A nanobody against a cofactor-biosynthesis protein, read contact by contact

The target is a dinitrogenase iron-molybdenum cofactor biosynthesis protein from Synergistota, shown here as what may be one domain of it. The binder is a nanobody, a single antibody domain that reaches its partner mainly through three loops, CDR1, CDR2 and CDR3. Both chains are numbered sequentially from their first residue.

Target sequence: MKIAIASEGQTLESPVAERFGRCPFFLIVEEEGTLLEAISNDATKASHGAGGMAVQTIAAHGVSALIAPRLGPNATMALKASGIRAFESSGQSCKEALEDFKKGSLKEIPLN

Starting nanobody: EVQLVESGGGLVQAGGSLRLSCVASGIILSKSLNAWYRQPPGNERDWVATIVEDVTRYADSVKGRFTVSRDNAKNTLYLQMNSLEPEDTATYYCWDLLGNIWGQGTLVTVSS

The structures and the binding calls described here are products of computation; none has been measured.

In its modelled pose, the starting nanobody sits on two helical stretches of the target and the loops beside them. One stretch offers Gly52, Gln56, Ala59 and Ala60; the other offers Met77, Ala78 and Ala81, leading to Ser82 and Gly83. The surface is mostly small and non-polar, with exposed backbone that can take hydrogen bonds. From CDR1, the binder's Lys31 and Leu33 reach Gln56 through their own backbones. Tyr37 and Trp47, both framework residues, lie against Ala81 and hydrogen-bond to its backbone, as does the side chain of Thr50 in CDR2. Arg57, also in CDR2, bonds to the backbone of Gly62, Val63 and Ser82. In CDR3, Trp95 covers Met77, Ala78 and Ala81, Leu97 rests on Gly52, Gln56 and Ala78, and Leu98 meets Met53 and Gln56.

The first mutant carries two edits, serine 32 to arginine in CDR1 and leucine 98 to phenylalanine in CDR3. Predicted binding of the target deteriorates after them. Ser32 has only a marginal contact with Gln56, while Leu98 rests on Met53 and Gln56. The mutant has no reliable modelled placement, so its new contacts cannot be read. Both new side chains are much larger, and crowding near Gln56 is a possible cause, but the two edits are not separated. The starting design remains the running best.

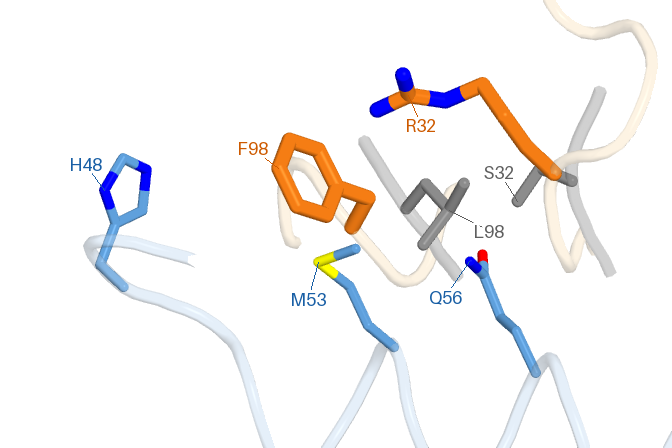
Serine 32 to arginine and leucine 98 to phenylalanine near target residues His48, Met53 and Gln56, with the old side chains gray, the new ones orange and the target's residues blue. Only one of the repeated predictions is pictured each time, with dashes for its possible hydrogen bonds; some don't hold up in repeat predictions, and the text doesn't count them.

The next mutant pairs leucine 33 to isoleucine in CDR1 with threonine 50 to leucine in CDR2. Its predicted affinity is far below that of the running best. Leu33 holds Gln56 through its backbone, and Thr50 uses its side chain to bond to the backbone of Ala81 while touching Ser82. Leucine at 50 has no hydroxyl and cannot make that bond, which probably contributes, though the change at 33 may matter too. No dependable pose emerges, and neither edit is kept.

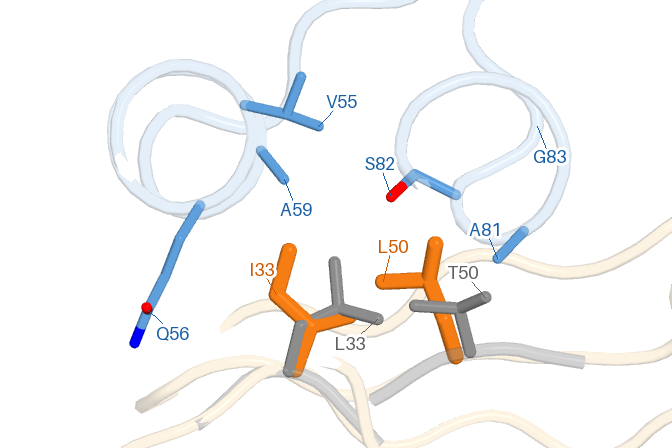
Leucine 33 to isoleucine and threonine 50 to leucine, beside target residues Gln56, Ala59, Ala81 and Ser82.

A single edit follows, alanine 35 to tryptophan in CDR1. On a quick pass it seems to hurt binding badly, as far as the prediction goes. Ala35 is a small side chain just grazing the target's Ala81. Tryptophan is far bulkier, and the likely inference is that there is no room for it here. The model finds no trustworthy arrangement to show where it would go. Alanine stays.

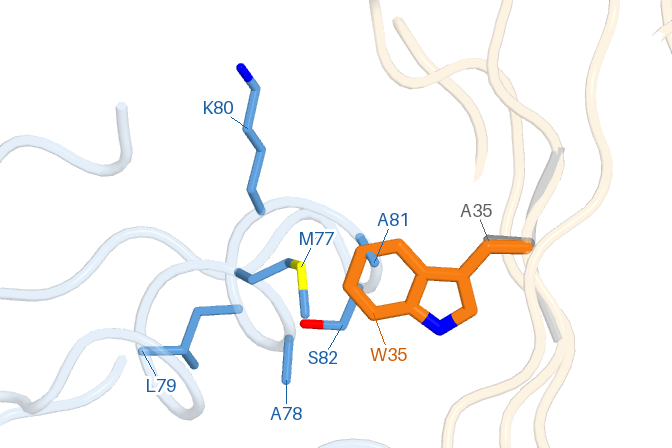
Alanine 35 to tryptophan, laid onto the earlier design's pose, near target residues Ala78, Ala81 and Ser82.

Two CDR1 edits come together next, leucine 33 to tyrosine and alanine 35 to leucine. They are predicted to weaken binding severely. In the running best, Leu33 bonds to Gln56 through its backbone and Ala35 lies at the edge of Ala81. Both replacements are larger, so added bulk is a reasonable suspect, but the pair cannot say which one does the harm. The pose is again too uncertain to read, and the running best is unchanged.

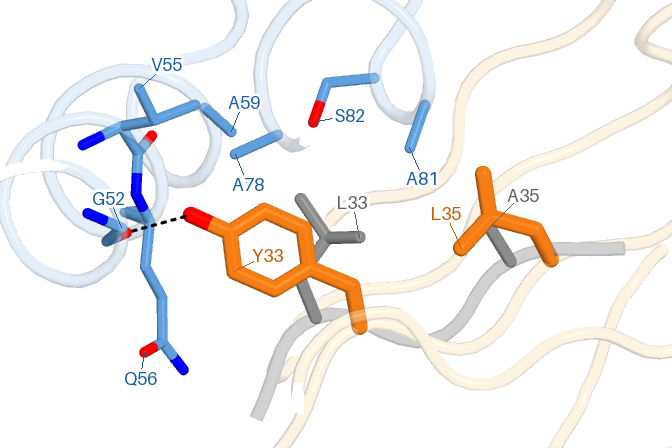
Leucine 33 to tyrosine and alanine 35 to leucine, beside target residues Gln56, Ala78, Ala81 and Ser82.

In CDR3, asparagine 100 changes to aspartate. With this edit, the complex is expected to form about as readily as before. Asn100 makes only a slight contact with Met77, and Asp100 makes no steady one. Elsewhere, Arg57 loses its bond to the backbone of Ser82 and Trp95 its contact with Ala78. The small original contact may explain why so little changes. Since the mutant offers no gain, asparagine is retained.

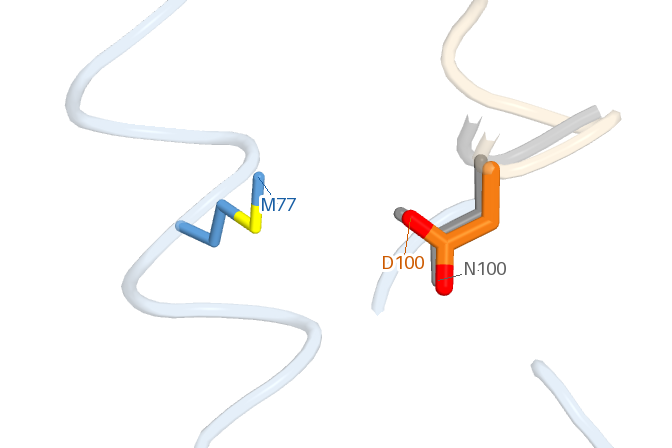
Asparagine 100 to aspartate, near the target's Met77.

Asparagine 34 to glutamine in CDR1 is now combined with leucine 98 to glutamine in CDR3. Together these edits are predicted to boost affinity for the target. Residue 34 has no steady target contact before or after. At 98, leucine's non-polar contact with Met53 and Gln56 gives way to a hydrogen bond between Gln98 and Gln56, a sensible match of polar with polar. Arg57 also gains a bond to the backbone of Gly83, while Leu33 loses its backbone bond to Gln56. The new bond is a plausible source of the gain, though the edit at 34 is not ruled out. Both edits carry forward, and this mutant becomes the running best.

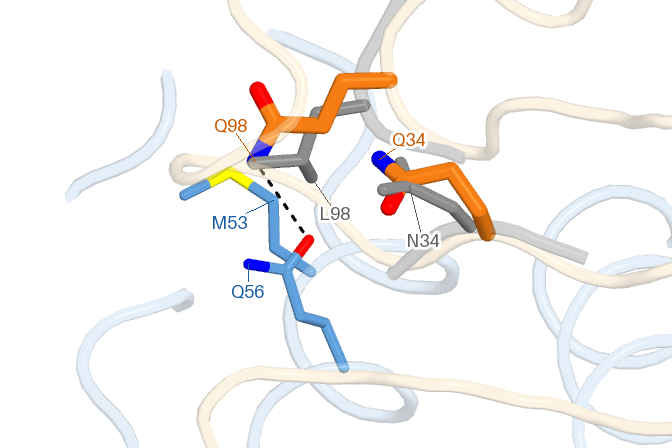
Leucine 98 to glutamine and asparagine 34 to glutamine, with target residues Met53 and Gln56.

Tryptophan 95 to phenylalanine, again in CDR3, is tried alone. Predicted binding of the target improves after it. Phe95 keeps the contacts that Trp95 has with Met77 and Ala81. Around it, Leu33 gains contact with Ser82, Val52 with Gln56 and Arg57 with Gly62; in exchange, Trp47 loses its bond to the backbone of Ala81, and Leu97 moves off Gly52 and Gln56. The inference is that a smaller aromatic ring serves this non-polar spot well and lets its neighbours adjust. Phenylalanine is carried forward in the new running best.

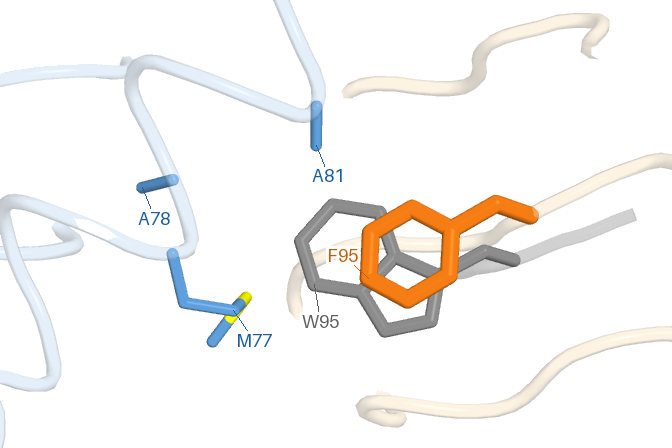
Tryptophan 95 to phenylalanine, against target residues Met77, Ala78 and Ala81.

Leucine 33 to tyrosine now returns, this time without a partner. The predicted affinity is far lower than that of the running best. Leu33 is resting on Ser82, and the mutant yields no pose worth interpreting. Tyrosine is bigger and more polar than leucine, and one or both traits probably suit this spot poorly. Here the loss belongs to the one edit. Leucine remains.

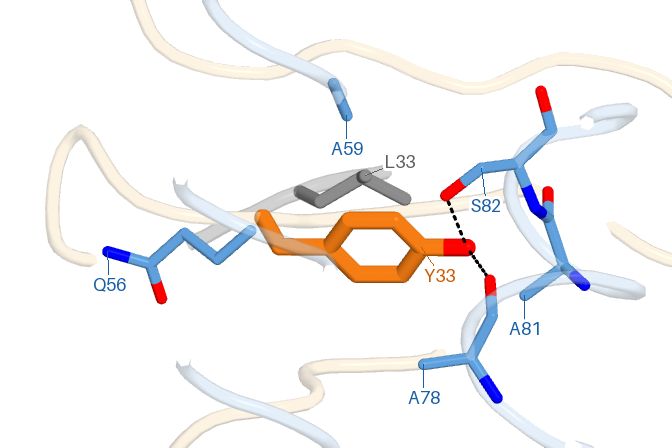
Leucine 33 to tyrosine, beside target residues Gln56, Ala59, Ala81 and Ser82.

The next mutant joins isoleucine 28 to aspartate in CDR1 with arginine 57 to lysine in CDR2. A quick pass suggests that the pair helps binding greatly, by prediction. Residue 28 has no steady target contact in either version. Arg57 lies along Gly62, Val63 and Ser64 and bonds to the backbone of Val63, Ser82 and Gly83; Lys57 keeps the bond to Val63 and adds one to Ser64. Leu33 and Ala35 now both rest on Ala81, and Trp47 recovers its bond to that residue's backbone. Tyr37 loses a bond to the backbone of Lys80, Thr50 one to that of Ser82, and Val52 its contact with Gln56. This mix of gains and losses does not account for so large an improvement, nor does it divide the credit. Both edits carry forward in the new running best.

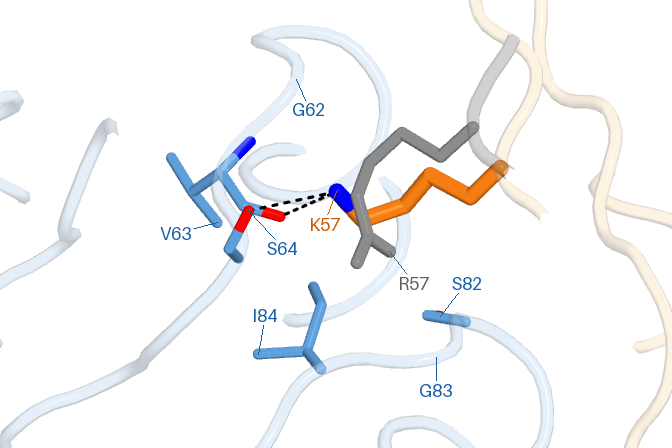
Arginine 57 to lysine, near target residues Val63, Ser64, Ser82 and Gly83.

Lysine 31 to leucine in CDR1 is paired with phenylalanine 95 to tryptophan, which restores the starting residue in CDR3. The pair is predicted to weaken binding sharply. Leu31 still bonds to Gln56, as expected of a contact made by the backbone. Trp95 keeps Ala81 but loses Met77, Leu33 comes away from Ala81 and Ser82, and Ala35 from Ala81. Leu97 regains Gly52 and Gln56, evidently without making up the difference. The larger ring may disturb its neighbours, but the loss of lysine's charge could also count. Neither edit is kept.

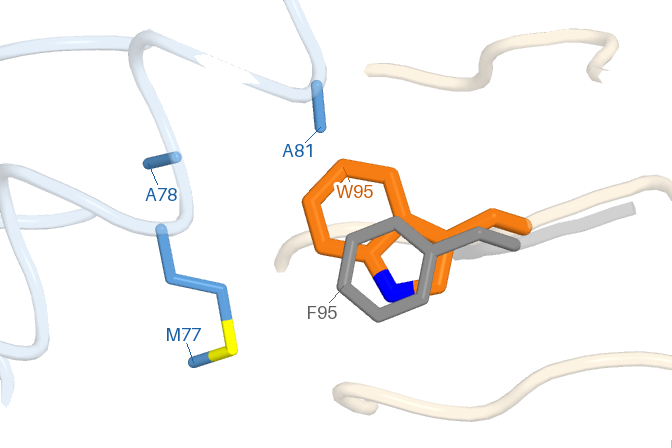
Phenylalanine 95 to tryptophan, against target residues Met77, Ala78 and Ala81.

The same two positions change again, lysine 31 to valine and phenylalanine 95 to asparagine. The complex is expected to form far less readily. Phe95 covers Met77 and Ala81, and asparagine offers a small polar group where an aromatic ring had been, a likely poor match for non-polar neighbours. With no settled pose and a second edit present, that remains an inference. The running best stands.

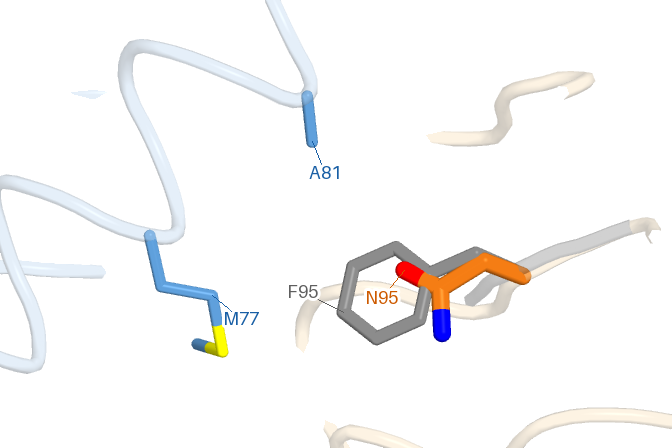
Phenylalanine 95 to asparagine, laid onto the earlier design's pose, near target residues Met77 and Ala81.

Lysine 57 to histidine in CDR2 and leucine 97 to aspartate in CDR3 make up the next mutant. The two edits are predicted to compromise affinity for the target heavily. Lys57 bonds to Val63's backbone and to Ser64, and Leu97 rests on Ala78. Aspartate would set a negative charge against that non-polar alanine, a probable penalty, but the histidine may share the blame. The mutant's pose is not dependable, and both original residues stay.

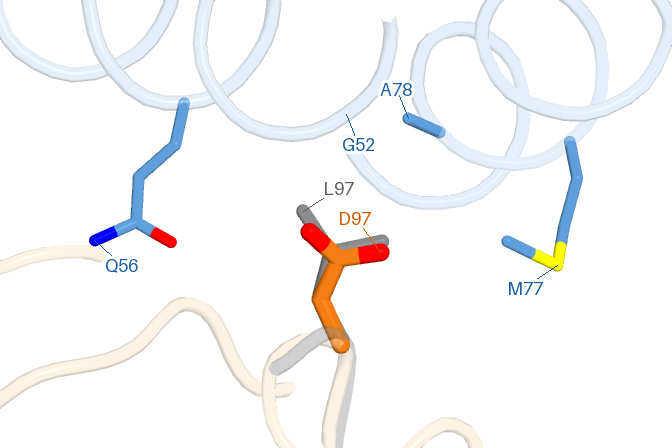
Leucine 97 to aspartate, laid onto the earlier design's pose, beside target residues Gln56, Met77 and Ala78.

Leucine 33 to valine is tried with threonine 50 to valine. Predicted binding of the target deteriorates markedly after these edits. Leu33 now touches Gln56, Ala81 and Ser82, while Thr50 bonds to the backbone of Ala81. Valine at 50 is close to threonine in size but lacks the hydroxyl, so losing that bond is a likely part of the cost. The model gives no firm pose, the shares stay unresolved, and neither edit is adopted.

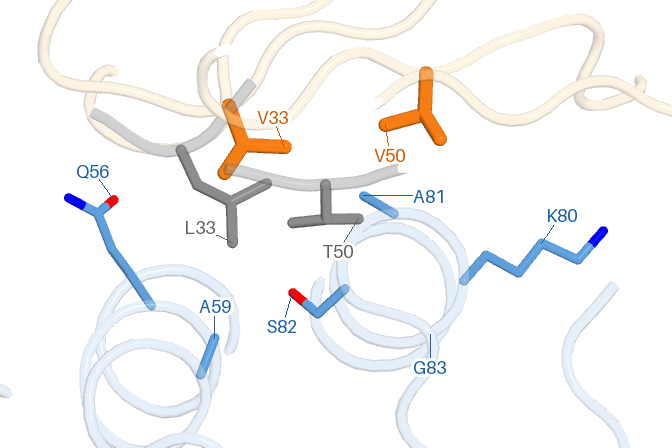
Leucine 33 to valine and threonine 50 to valine, near target residues Gln56, Ala81, Ser82 and Gly83.

Leucine 33 to arginine stands alone. The predicted affinity falls far below that of the running best. Leucine's non-polar side chain sits against Gln56, Ala81 and Ser82; arginine is longer and positively charged, and probably cannot settle in the same place. No clear pose is available to test this. Leucine is retained.

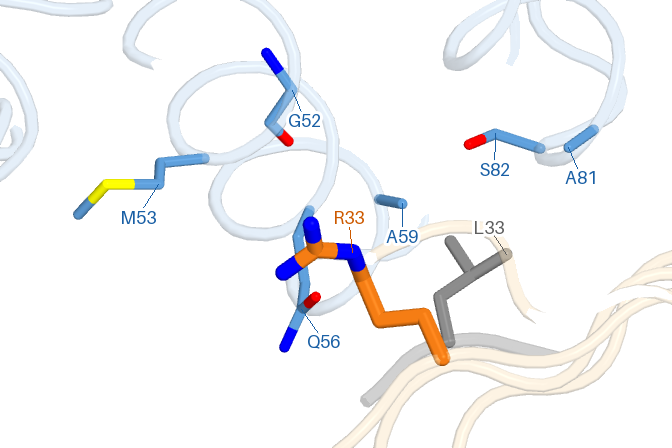
Leucine 33 to arginine, laid onto the earlier design's pose, beside target residues Gln56, Ala81 and Ser82.

Serine 32 to tyrosine and alanine 35 to leucine come as a pair. On a quick pass they seem to hurt binding severely, by prediction. Ser32 skirts Gln56, and Ala35 rests on Ala81. Both edits add bulk, which is the simplest suspicion, but the model offers no stable picture and the edits are not separated. The running best keeps both small residues.

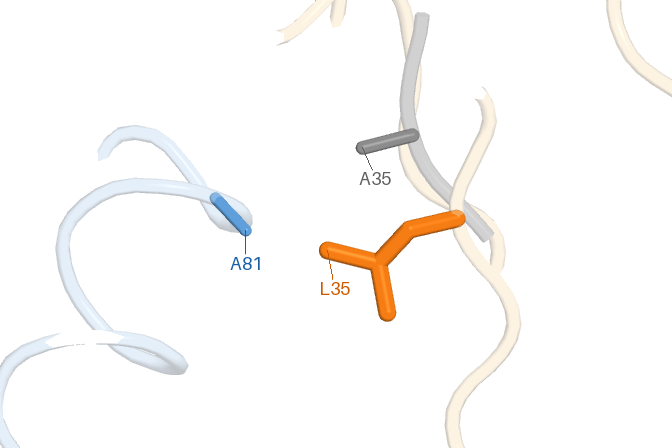
Alanine 35 to leucine, against the target's Ala81.

Serine 32 to aspartate is joined with asparagine 100 to methionine. The pair is predicted to weaken binding strongly. Yet Asp32 stays at the edge of Gln56 and Met100 still touches Met77. Leu33 even gains a backbone bond to Gln56, Tyr37 one to the backbone of Lys80, and Lys57 one to that of Gly83. The contacts do not explain this loss, a reminder that a longer list of contacts need not mean a better predicted binder. Neither edit is kept.

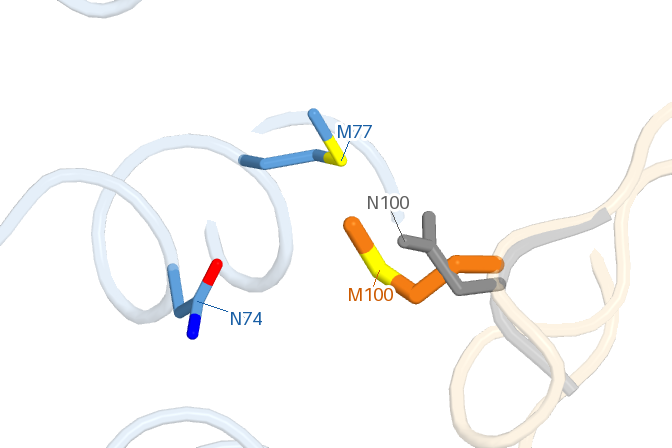
Asparagine 100 to methionine, near target residues Asn74 and Met77.

The overall best is therefore the mutant that gained aspartate 28 and lysine 57, on top of glutamine 34, glutamine 98 and phenylalanine 95. It is predicted to bind far better than the starting design.

Final nanobody: EVQLVESGGGLVQAGGSLRLSCVASGIDLSKSLQAWYRQPPGNERDWVATIVEDVTKYADSVKGRFTVSRDNAKNTLYLQMNSLEPEDTATYYCFDLQGNIWGQGTLVTVSS

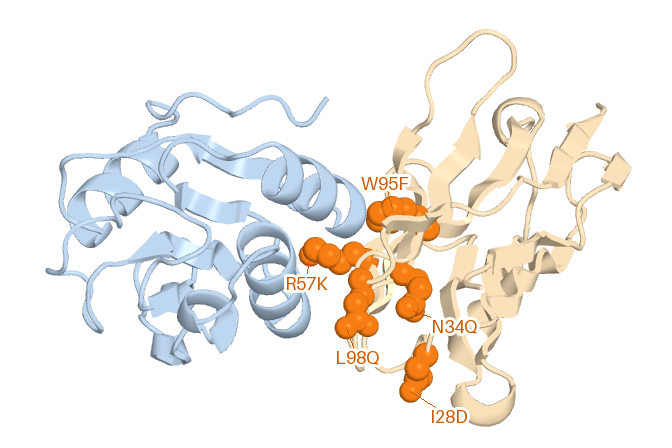
The whole final complex, with the target pale blue, the binder pale orange and the side chains that differ from the start as orange spheres.

What the predictions favor for this target is a close, mostly non-polar fit on the helix around Met77 and Ala81, framed by hydrogen bonds. Position 33 favors leucine: tyrosine and arginine each fail there alone, and isoleucine and valine fail in pairs. Position 35 favors alanine; tryptophan fails alone, and leucine fails only in company. Position 95 favors phenylalanine, a better choice than tryptophan when tested singly, while asparagine does poorly alongside another edit. Threonine at 50 looks valuable for its bond to Ala81's backbone, since both pairs that remove its hydroxyl lose badly. Less certainly, a polar glutamine at 98 suits Gln56, lysine at 57 suits Val63 and Ser64, and a non-polar leucine at 97 suits Ala78. Lysine 31 and serine 32 are best left alone for now, because every pair that changes either one loses. Asparagine 100 tolerated aspartate in the starting design, but its pairing with methionine came later and did badly. Above all, the predictions warn against bulk at 35 and against charge or a larger aromatic ring at 33.